# Reshaping a nanobody against spore protein SP21

The nanobody in this study covers an exposed strand of bacterial spore protein SP21 and parts of the nearby helices, a surface of mixed hydrophobic and acidic residues. All structures and binding effects here are computed rather than measured.

Target sequence: MRYRRLTYTYTVTTSLPPWETFARPSVPPTHAWRPDADVFETREAYTVIVDLAGVTEDEVELLLYPNALVVQGARRPPRQEADGVYHVAGIRYGPFRLEVGFASAVVAERVTAHLERGMLRIELPKVGGAR

Starting nanobody: QVQLVESGGGLVQPGGSLRLSCAASGISGYKYSGGWYRQAPGKQRELVARSTSRGILDYADSVKGRFTISRDNDKSTVYLQMNSLKPEDTAVYYCNIRIRLGSLGIYIDSWGQGTQVTVSS

Here is the predicted structure of the unmutated complex.
């Protein structure tokens, strides 16, 4: 069995990528946490699996580009009693953003996604792949 | 694939007008939002105007009352009418089209190559 991790992040220059300027101005971009993810590739498709425990489907959006995917949204903290104190607060909450680049272009219209038990699975067929 | 063709930029004197057009292909049958962003040299790209698929309009404060976004759904074209142009409006203007691919929050996000607008006497 082979495991191959291929993760791209766009190099941040002095100017933002187009989709970052497109993000709503009310979301502070510098504090978005990055979910853990795997990127798996076959000849025909990419599969991206994102750990989004505690996130519901209406709290995540996927932005598709010819050679990239952005997964973004927010994970809301639990409500707590006002007179309580955290002894440990290690879980990342608030806005999140994951950027994945692909060497092969994807067929956006055939992309599918499923969120189950906190794991987001995205299937991205390649241009020129079967089906 | 979505293809965007931007046009209508150019050189104009202060107080002049320009009309930007963004013709989109490959979006027939989809709900979409469309907008215009601009980037001046050495500055971050900023929203200028946006029209949602439901017709909600959003303008940057710096252009309110001077710029008008509109669209022609039959031609799949988004327009930006720019009146009373000022030197600070000088920038590359980018069209953006975002298409929803169903109910799951999956979108195609498409950007034009940009068109230069220069306001100078």
């Amino acid at each position: 069995m082979r495991y191959r991790r291929l993760t791209y992040t766009y190099t941040v220059t002095t100017s933002l990528p187009p989709w970052e300027t497109f993000a709503r101005p009310s979301v502070p971009p510098t504090h978005a946490w990055r979910p853990d993810a795997d990127v798996f590739e076959t000849r025909e498709a990419y599969t991206v699996i994102v750990d989004l425990a505690g996130v519901t489907e209406d709290e995540v959006e996927l932005l598709l580009y010819p050679n990239a995917l952005v997964v973004q949204g927010a994970r809301r903290p639990p409500r707590q009693e006002a007179d309580g104190v955290y002894h440990v607060a290690g879980i990342r909450y608030g806005p999140f953003r994951l950027e994945v680049g692909f060497a092969s272009a994807v067929v956006a219209e055939r992309v599918t996604a499923h969120l189950e038990r906190g794991m987001l699975r995205i299937e991205l067929p390649k241009v020129g792949g079967a089906r | 694939q979505v293809q965007l063709v931007e046009s209508g930029g150019g050189l104009v004197q202060p107080g002049g007008s320009l009309r930007l057009s963004c013709a989109a292909s490959g979006i027939s049958g989809y709900k979409y939002s469309g907008g215009w962003y601009r980037q001046a040299p050495g500055k971050q790209r900023e929203l200028v105007a946006r029209s949602t698929s439901r017709g909600i309009l959003d303008y940057a404060d710096s252009v309110k009352g001077r710029f008008t976004i509109s669209r022609d759904n039959d031609k799949s074209t988004v327009y930006l009418q720019m009146n009373s142009l000022k030197p600070e409006d000088t920038a590359v203007y980018y069209c953006n089209i975002r298409i929803r691919l169903g109910s799951l929050g999956i979108y195609i996000d498409s950007w034009g190559q940009g068109t230069q607008v220069t306001v100078s006497s």

Numbering is sequential along each chain, not by antibody convention. The binder's CDR3 pairs with the target strand through backbone hydrogen bonds to target L62 and L64. Each mutant is compared with the parent sequence, the best design so far. Swaps are always in the binder.

## L101->R

Problem: In CDR3, L101 only grazes target L64, A108 and E109. How does arginine fare?

Solution: The predicted effect is negative, and leucine stays. Arginine packs against target E109 and hydrogen-bonds to the backbone of target A108, E109 and V111, gains that leave the result unexplained.

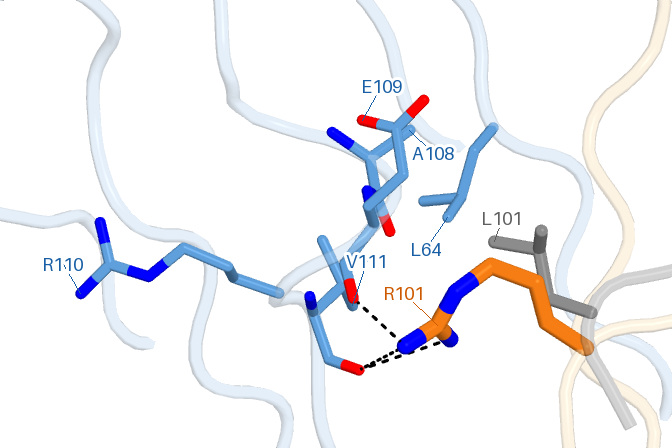
L101->R near target L64, A108, E109 and V111, with the old side chain gray, the new one orange and target residues blue. Each close-up shows one of several predicted models, with close polar atoms joined by dashes; the text counts only contacts that most of the models share.

## G105->K and D109->W

Problem: In CDR3, G105 and D109 form backbone hydrogen bonds with target L62 and L64, respectively. D109 also touches and hydrogen-bonds to target Y65. What follows from swapping both?

Solution: Predicted affinity decreases sharply, so the mutant is dropped. No reliable binding pose emerges. Tryptophan may fit poorly beside target Y65, but neither swap is tested alone.

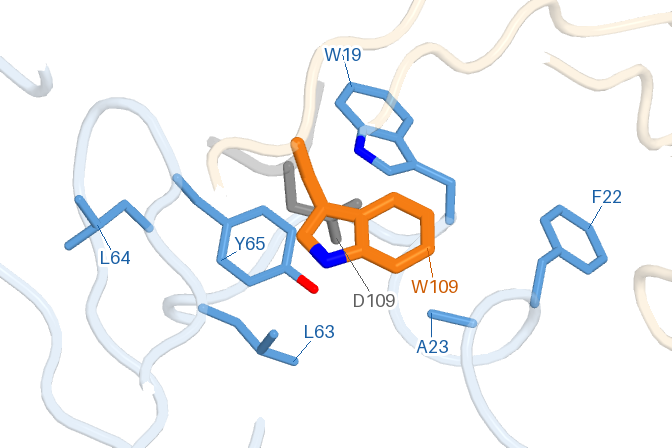
D109->W with target W19, F22, L64 and Y65.

## I106->G

Problem: I106 in CDR3 rests against target L62 and L64. What does glycine do here?

Solution: It is strongly disfavored by the calculation and discarded. The binder cannot be placed confidently, probably because glycine removes hydrophobic packing and loosens the paired strand.

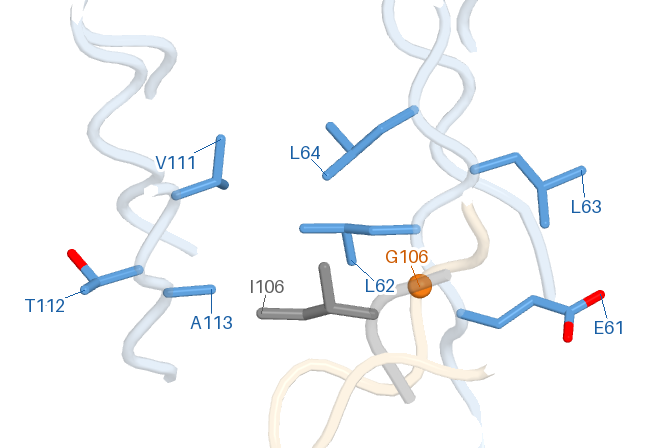
I106->G, overlaid on the parent's pose, near target L62, L64 and V111.

## Y30->G and Y107->R

Problem: Y30 in CDR1 brushes target E109. Y107 in CDR3 lies against target E61 and L63, its backbone bonding to target L62 and L64. How does this mutant compare?

Solution: It is computed to be highly unfavorable, and the parent sequence stands. There is no dependable pose. Losing the ring over target L63 may contribute, though the two effects cannot be separated.

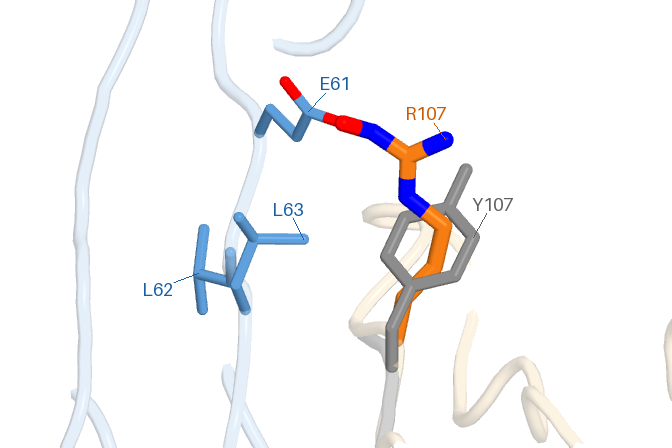
Y107->R beside target E61, L62 and L63.

## N96->M and Y107->F

Problem: N96 in CDR3 has no steady target contact, while Y107 covers target E61 and L63. What do less polar residues bring?

Solution: The pair is predicted to weaken binding greatly and is dropped. No convincing pose is found, so contacts cannot show which swap is responsible.

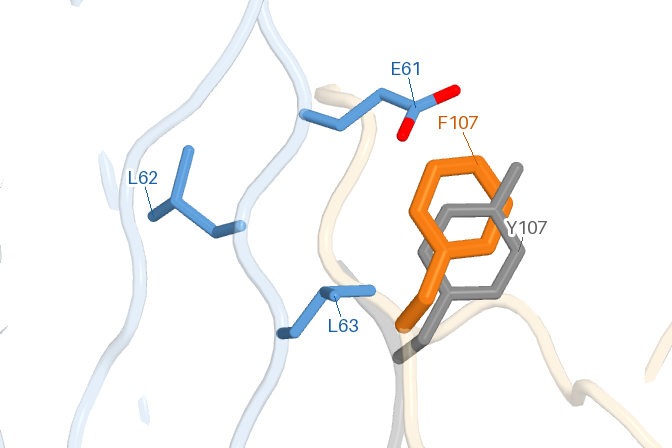
Y107->F alongside target E61, L62 and L63.

## Y30->R

Problem: Binder Y30 makes only glancing contact with target E109. What happens with arginine?

Solution: Predicted affinity increases, and R30 enters the parent sequence. It forms a salt bridge with target E109, while binder L101 gains packing against target A108. Charge pairing is the likely benefit.

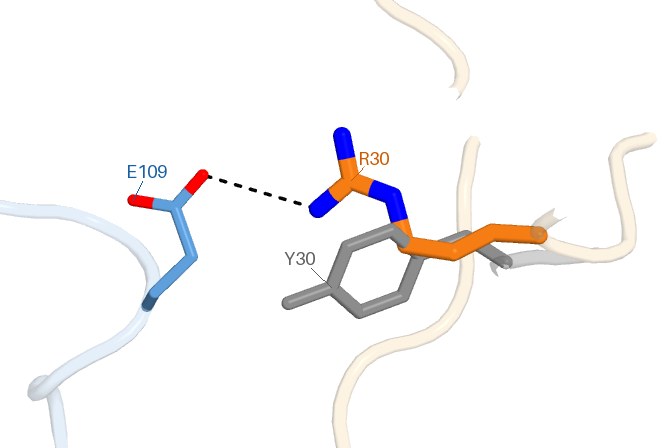
Y30->R next to target E109.

## G105->R and D109->E

Problem: Binder G105 bonds to the backbone of target L62, and D109 engages target L64 and Y65. What is the effect of these longer side chains?

Solution: The calculation favors the mutant, and both swaps carry forward. Binder E109 keeps the aspartate's contacts. R105 retains the backbone pairing, packs against target D58 and E61, hydrogen-bonds to the former's backbone and forms a salt bridge with the latter. This suggests that arginine suits the acidic patch, although its contribution is not isolated.

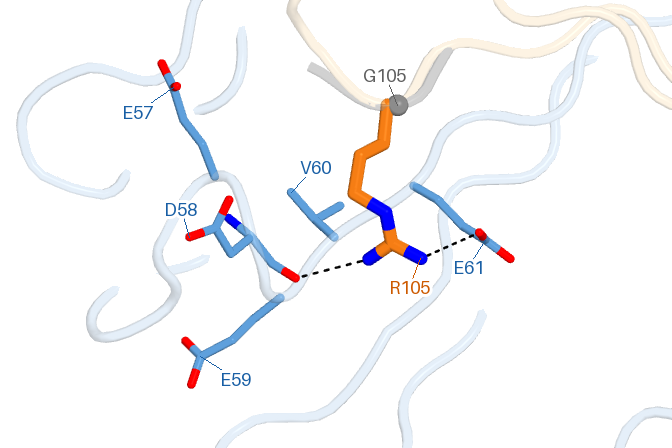
G105->R near target E57, D58 and E61.

## R98->G and R105->S

Problem: Both CDR3 arginines now form salt bridges with target E61. R98 also touches target L63, and R105 target D58. How do small, neutral residues fare?

Solution: The predicted effect is strongly negative, so both arginines stay. The mutant has no trustworthy pose, plausibly because target E61 loses both charge partners.

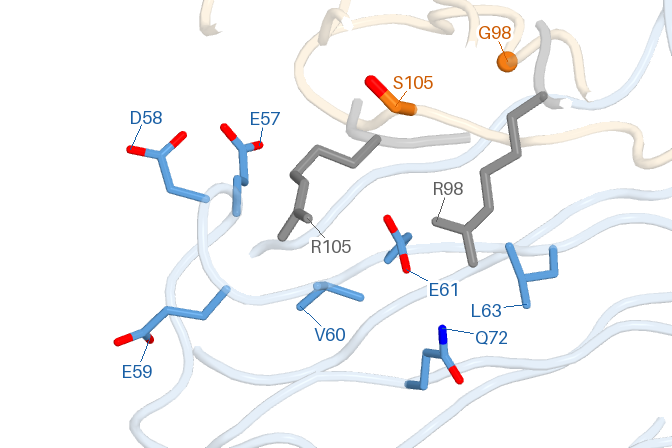
R98->G and R105->S with target D58, E61 and L63.

## R98->K and E109->W

Problem: Binder R98 contacts target E61 and L63, and binder E109 hydrogen-bonds to target L64 and Y65. What does this pair do?

Solution: It is computed to be very unfavorable and is set aside. Its placement is uncertain. Both mutants carrying W109 behave this way, which casts suspicion on the bulky ring without clearing lysine.

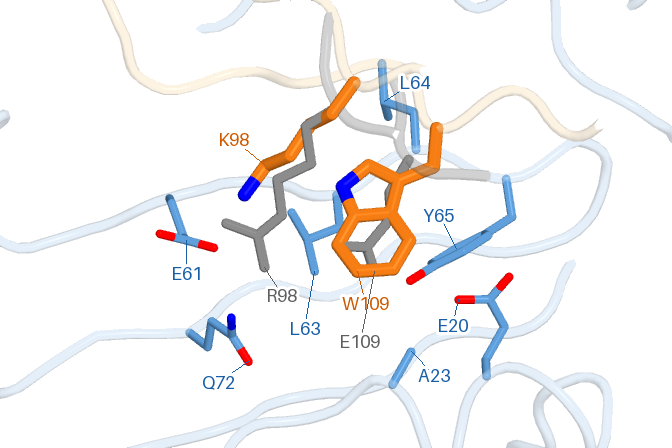
R98->K and E109->W near target E61, L63 and Y65.

## R98->Q and Y107->F

Problem: Binder R98 and Y107 both contact target E61 and L63. What if one loses its charge and the other its hydroxyl?

Solution: Predicted affinity decreases, leaving the parent sequence in place. F107 keeps tyrosine's contacts, but Q98 loses the salt bridge and scarcely reaches target L63, a plausible cause. Binder R105 also trades its hydrogen bond to target D58 for packing against target V60, and binder framework residue W111 leaves target F22.

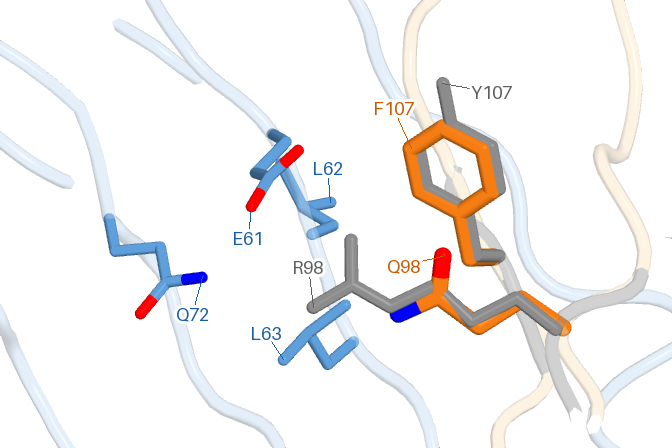
R98->Q and Y107->F beside target E61, L62 and L63.

## L104->D

Problem: L104 in CDR3 leans on target E57 and A113. How does aspartate compare?

Solution: The predicted effect is roughly neutral, and leucine is retained. D104 makes no steady contact, and the pose shifts. Binder R105 loses its hydrogen bond to target D58, and binder W111 its contact with target F22. The leucine's packing therefore seems dispensable.

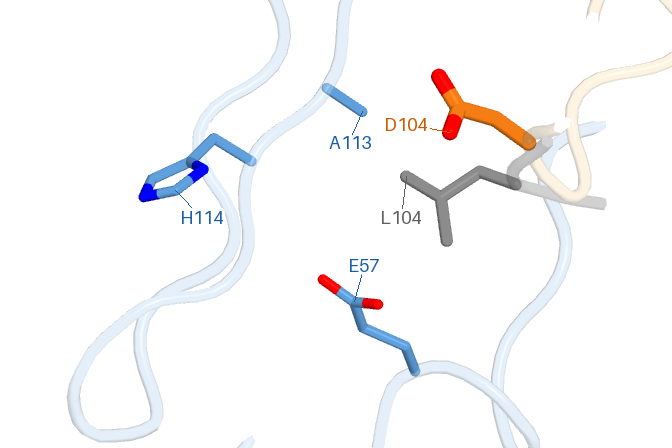
L104->D with target E57, A113 and H114.

## R105->Y and I108->R

Problem: Binder R105 engages target D58 and E61, while I108, also in CDR3, sits against target A108 and E109. What does relocating the positive charge do?

Solution: It is predicted to weaken binding substantially and is not kept. R108 forms a salt bridge with target E109. Y105 touches target E57, D58 and E61 without one, and binder L104 loses its packing. The new charge pair apparently cannot offset these losses.

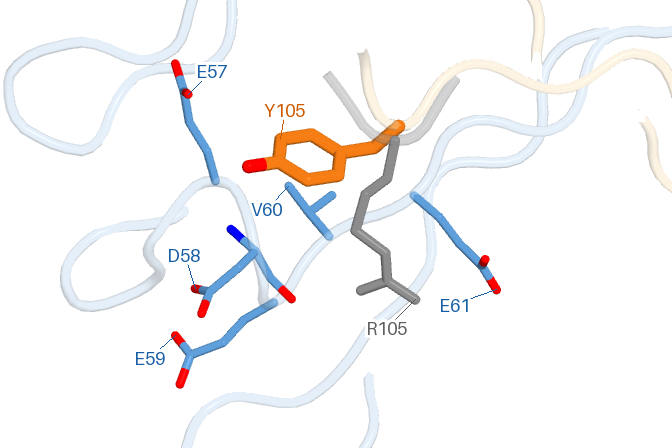
R105->Y near target E57, D58 and E61.

## Y107->T

Problem: The ring of binder Y107 spans target E61 and L63. What is expected of threonine?

Solution: The calculation strongly disfavors it, so tyrosine stays. T107 keeps the backbone bonds and touches target L63 but no longer E61, and binder R98 loses contact with both. The ring probably helps hold that arginine in position.

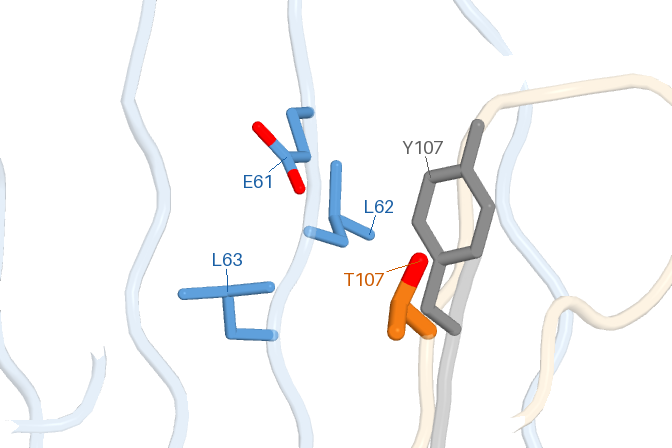
Y107->T beside target E61, L62 and L63.

## I108->N and E109->T

Problem: Binder I108 touches target A108 and E109, and binder E109 bonds to target L64 and Y65. How do two neutral, polar residues fare?

Solution: Predicted affinity decreases steeply, and neither is adopted. N108 keeps only target A108. T109 retains its backbone bond and packing but loses the hydrogen bond to target Y65, while binder W111 moves from target F22 to Y65. The lost bond and reduced hydrophobic contact may both matter.

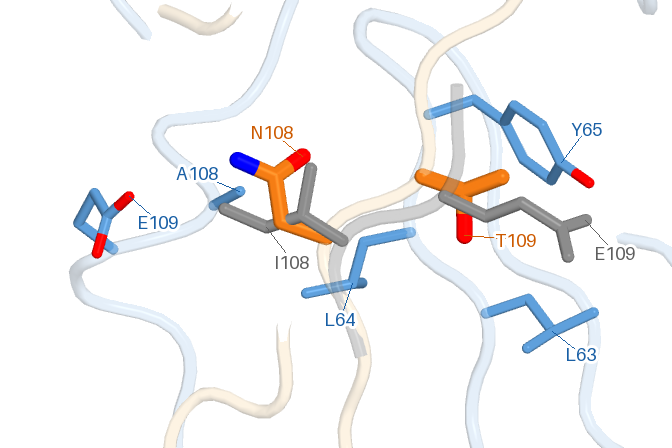
I108->N and E109->T with target L64, Y65, A108 and E109.

## G102->S and I106->F

Problem: G102 in CDR3 has no lasting target contact, and I106 meets target L62 and L64. What comes of enlarging both?

Solution: The mutant is computed to be favorable and becomes the parent sequence. F106 nestles among target L62, L69, V111, A113 and I122, and binder L104 gains contact with target H114. S102 makes no steady contact, so fuller hydrophobic packing is the likelier explanation, though serine could influence the loop.

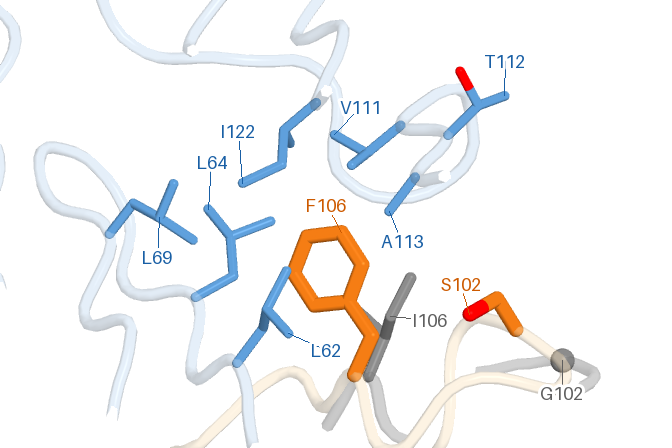
G102->S and I106->F with target L62, L69, V111, A113 and I122.

## What SP21 wants from a binder

The best design combines Y30->R, G102->S, G105->R, I106->F and D109->E. It is predicted to bind far better than the starting nanobody, with a confidently modelled interface.

Final nanobody: QVQLVESGGGLVQPGGSLRLSCAASGISGRKYSGGWYRQAPGKQRELVARSTSRGILDYADSVKGRFTISRDNDKSTVYLQMNSLKPEDTAVYYCNIRIRLSSLRFYIESWGQGTQVTVSS

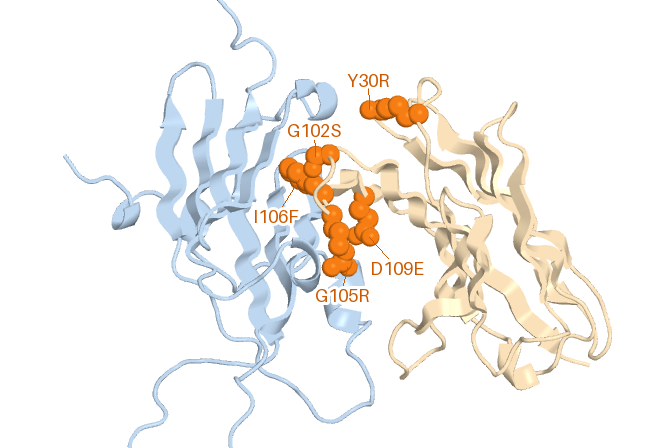
The final complex, with the target pale blue, the binder pale orange and side chains that differ from the start as orange spheres.

The predictions favor a CDR3 whose backbone pairs with target L62 and L64 through binder positions 105, 107 and 109. Along it, they favor a large hydrophobic side chain at 106 and an aromatic ring at 107. Binder arginines at 98 and 105 complement target E61, and another at 30 complements target E109. An acidic residue at binder 109 hydrogen-bonds to target Y65, and isoleucine appears suitable at binder 108.

The calculations argue against shrinking binder 106 or 107, or placing arginine at 101. Paired swaps also caution, less conclusively, against replacing binder R98 or R105, making 108 polar, or putting tryptophan or threonine at 109.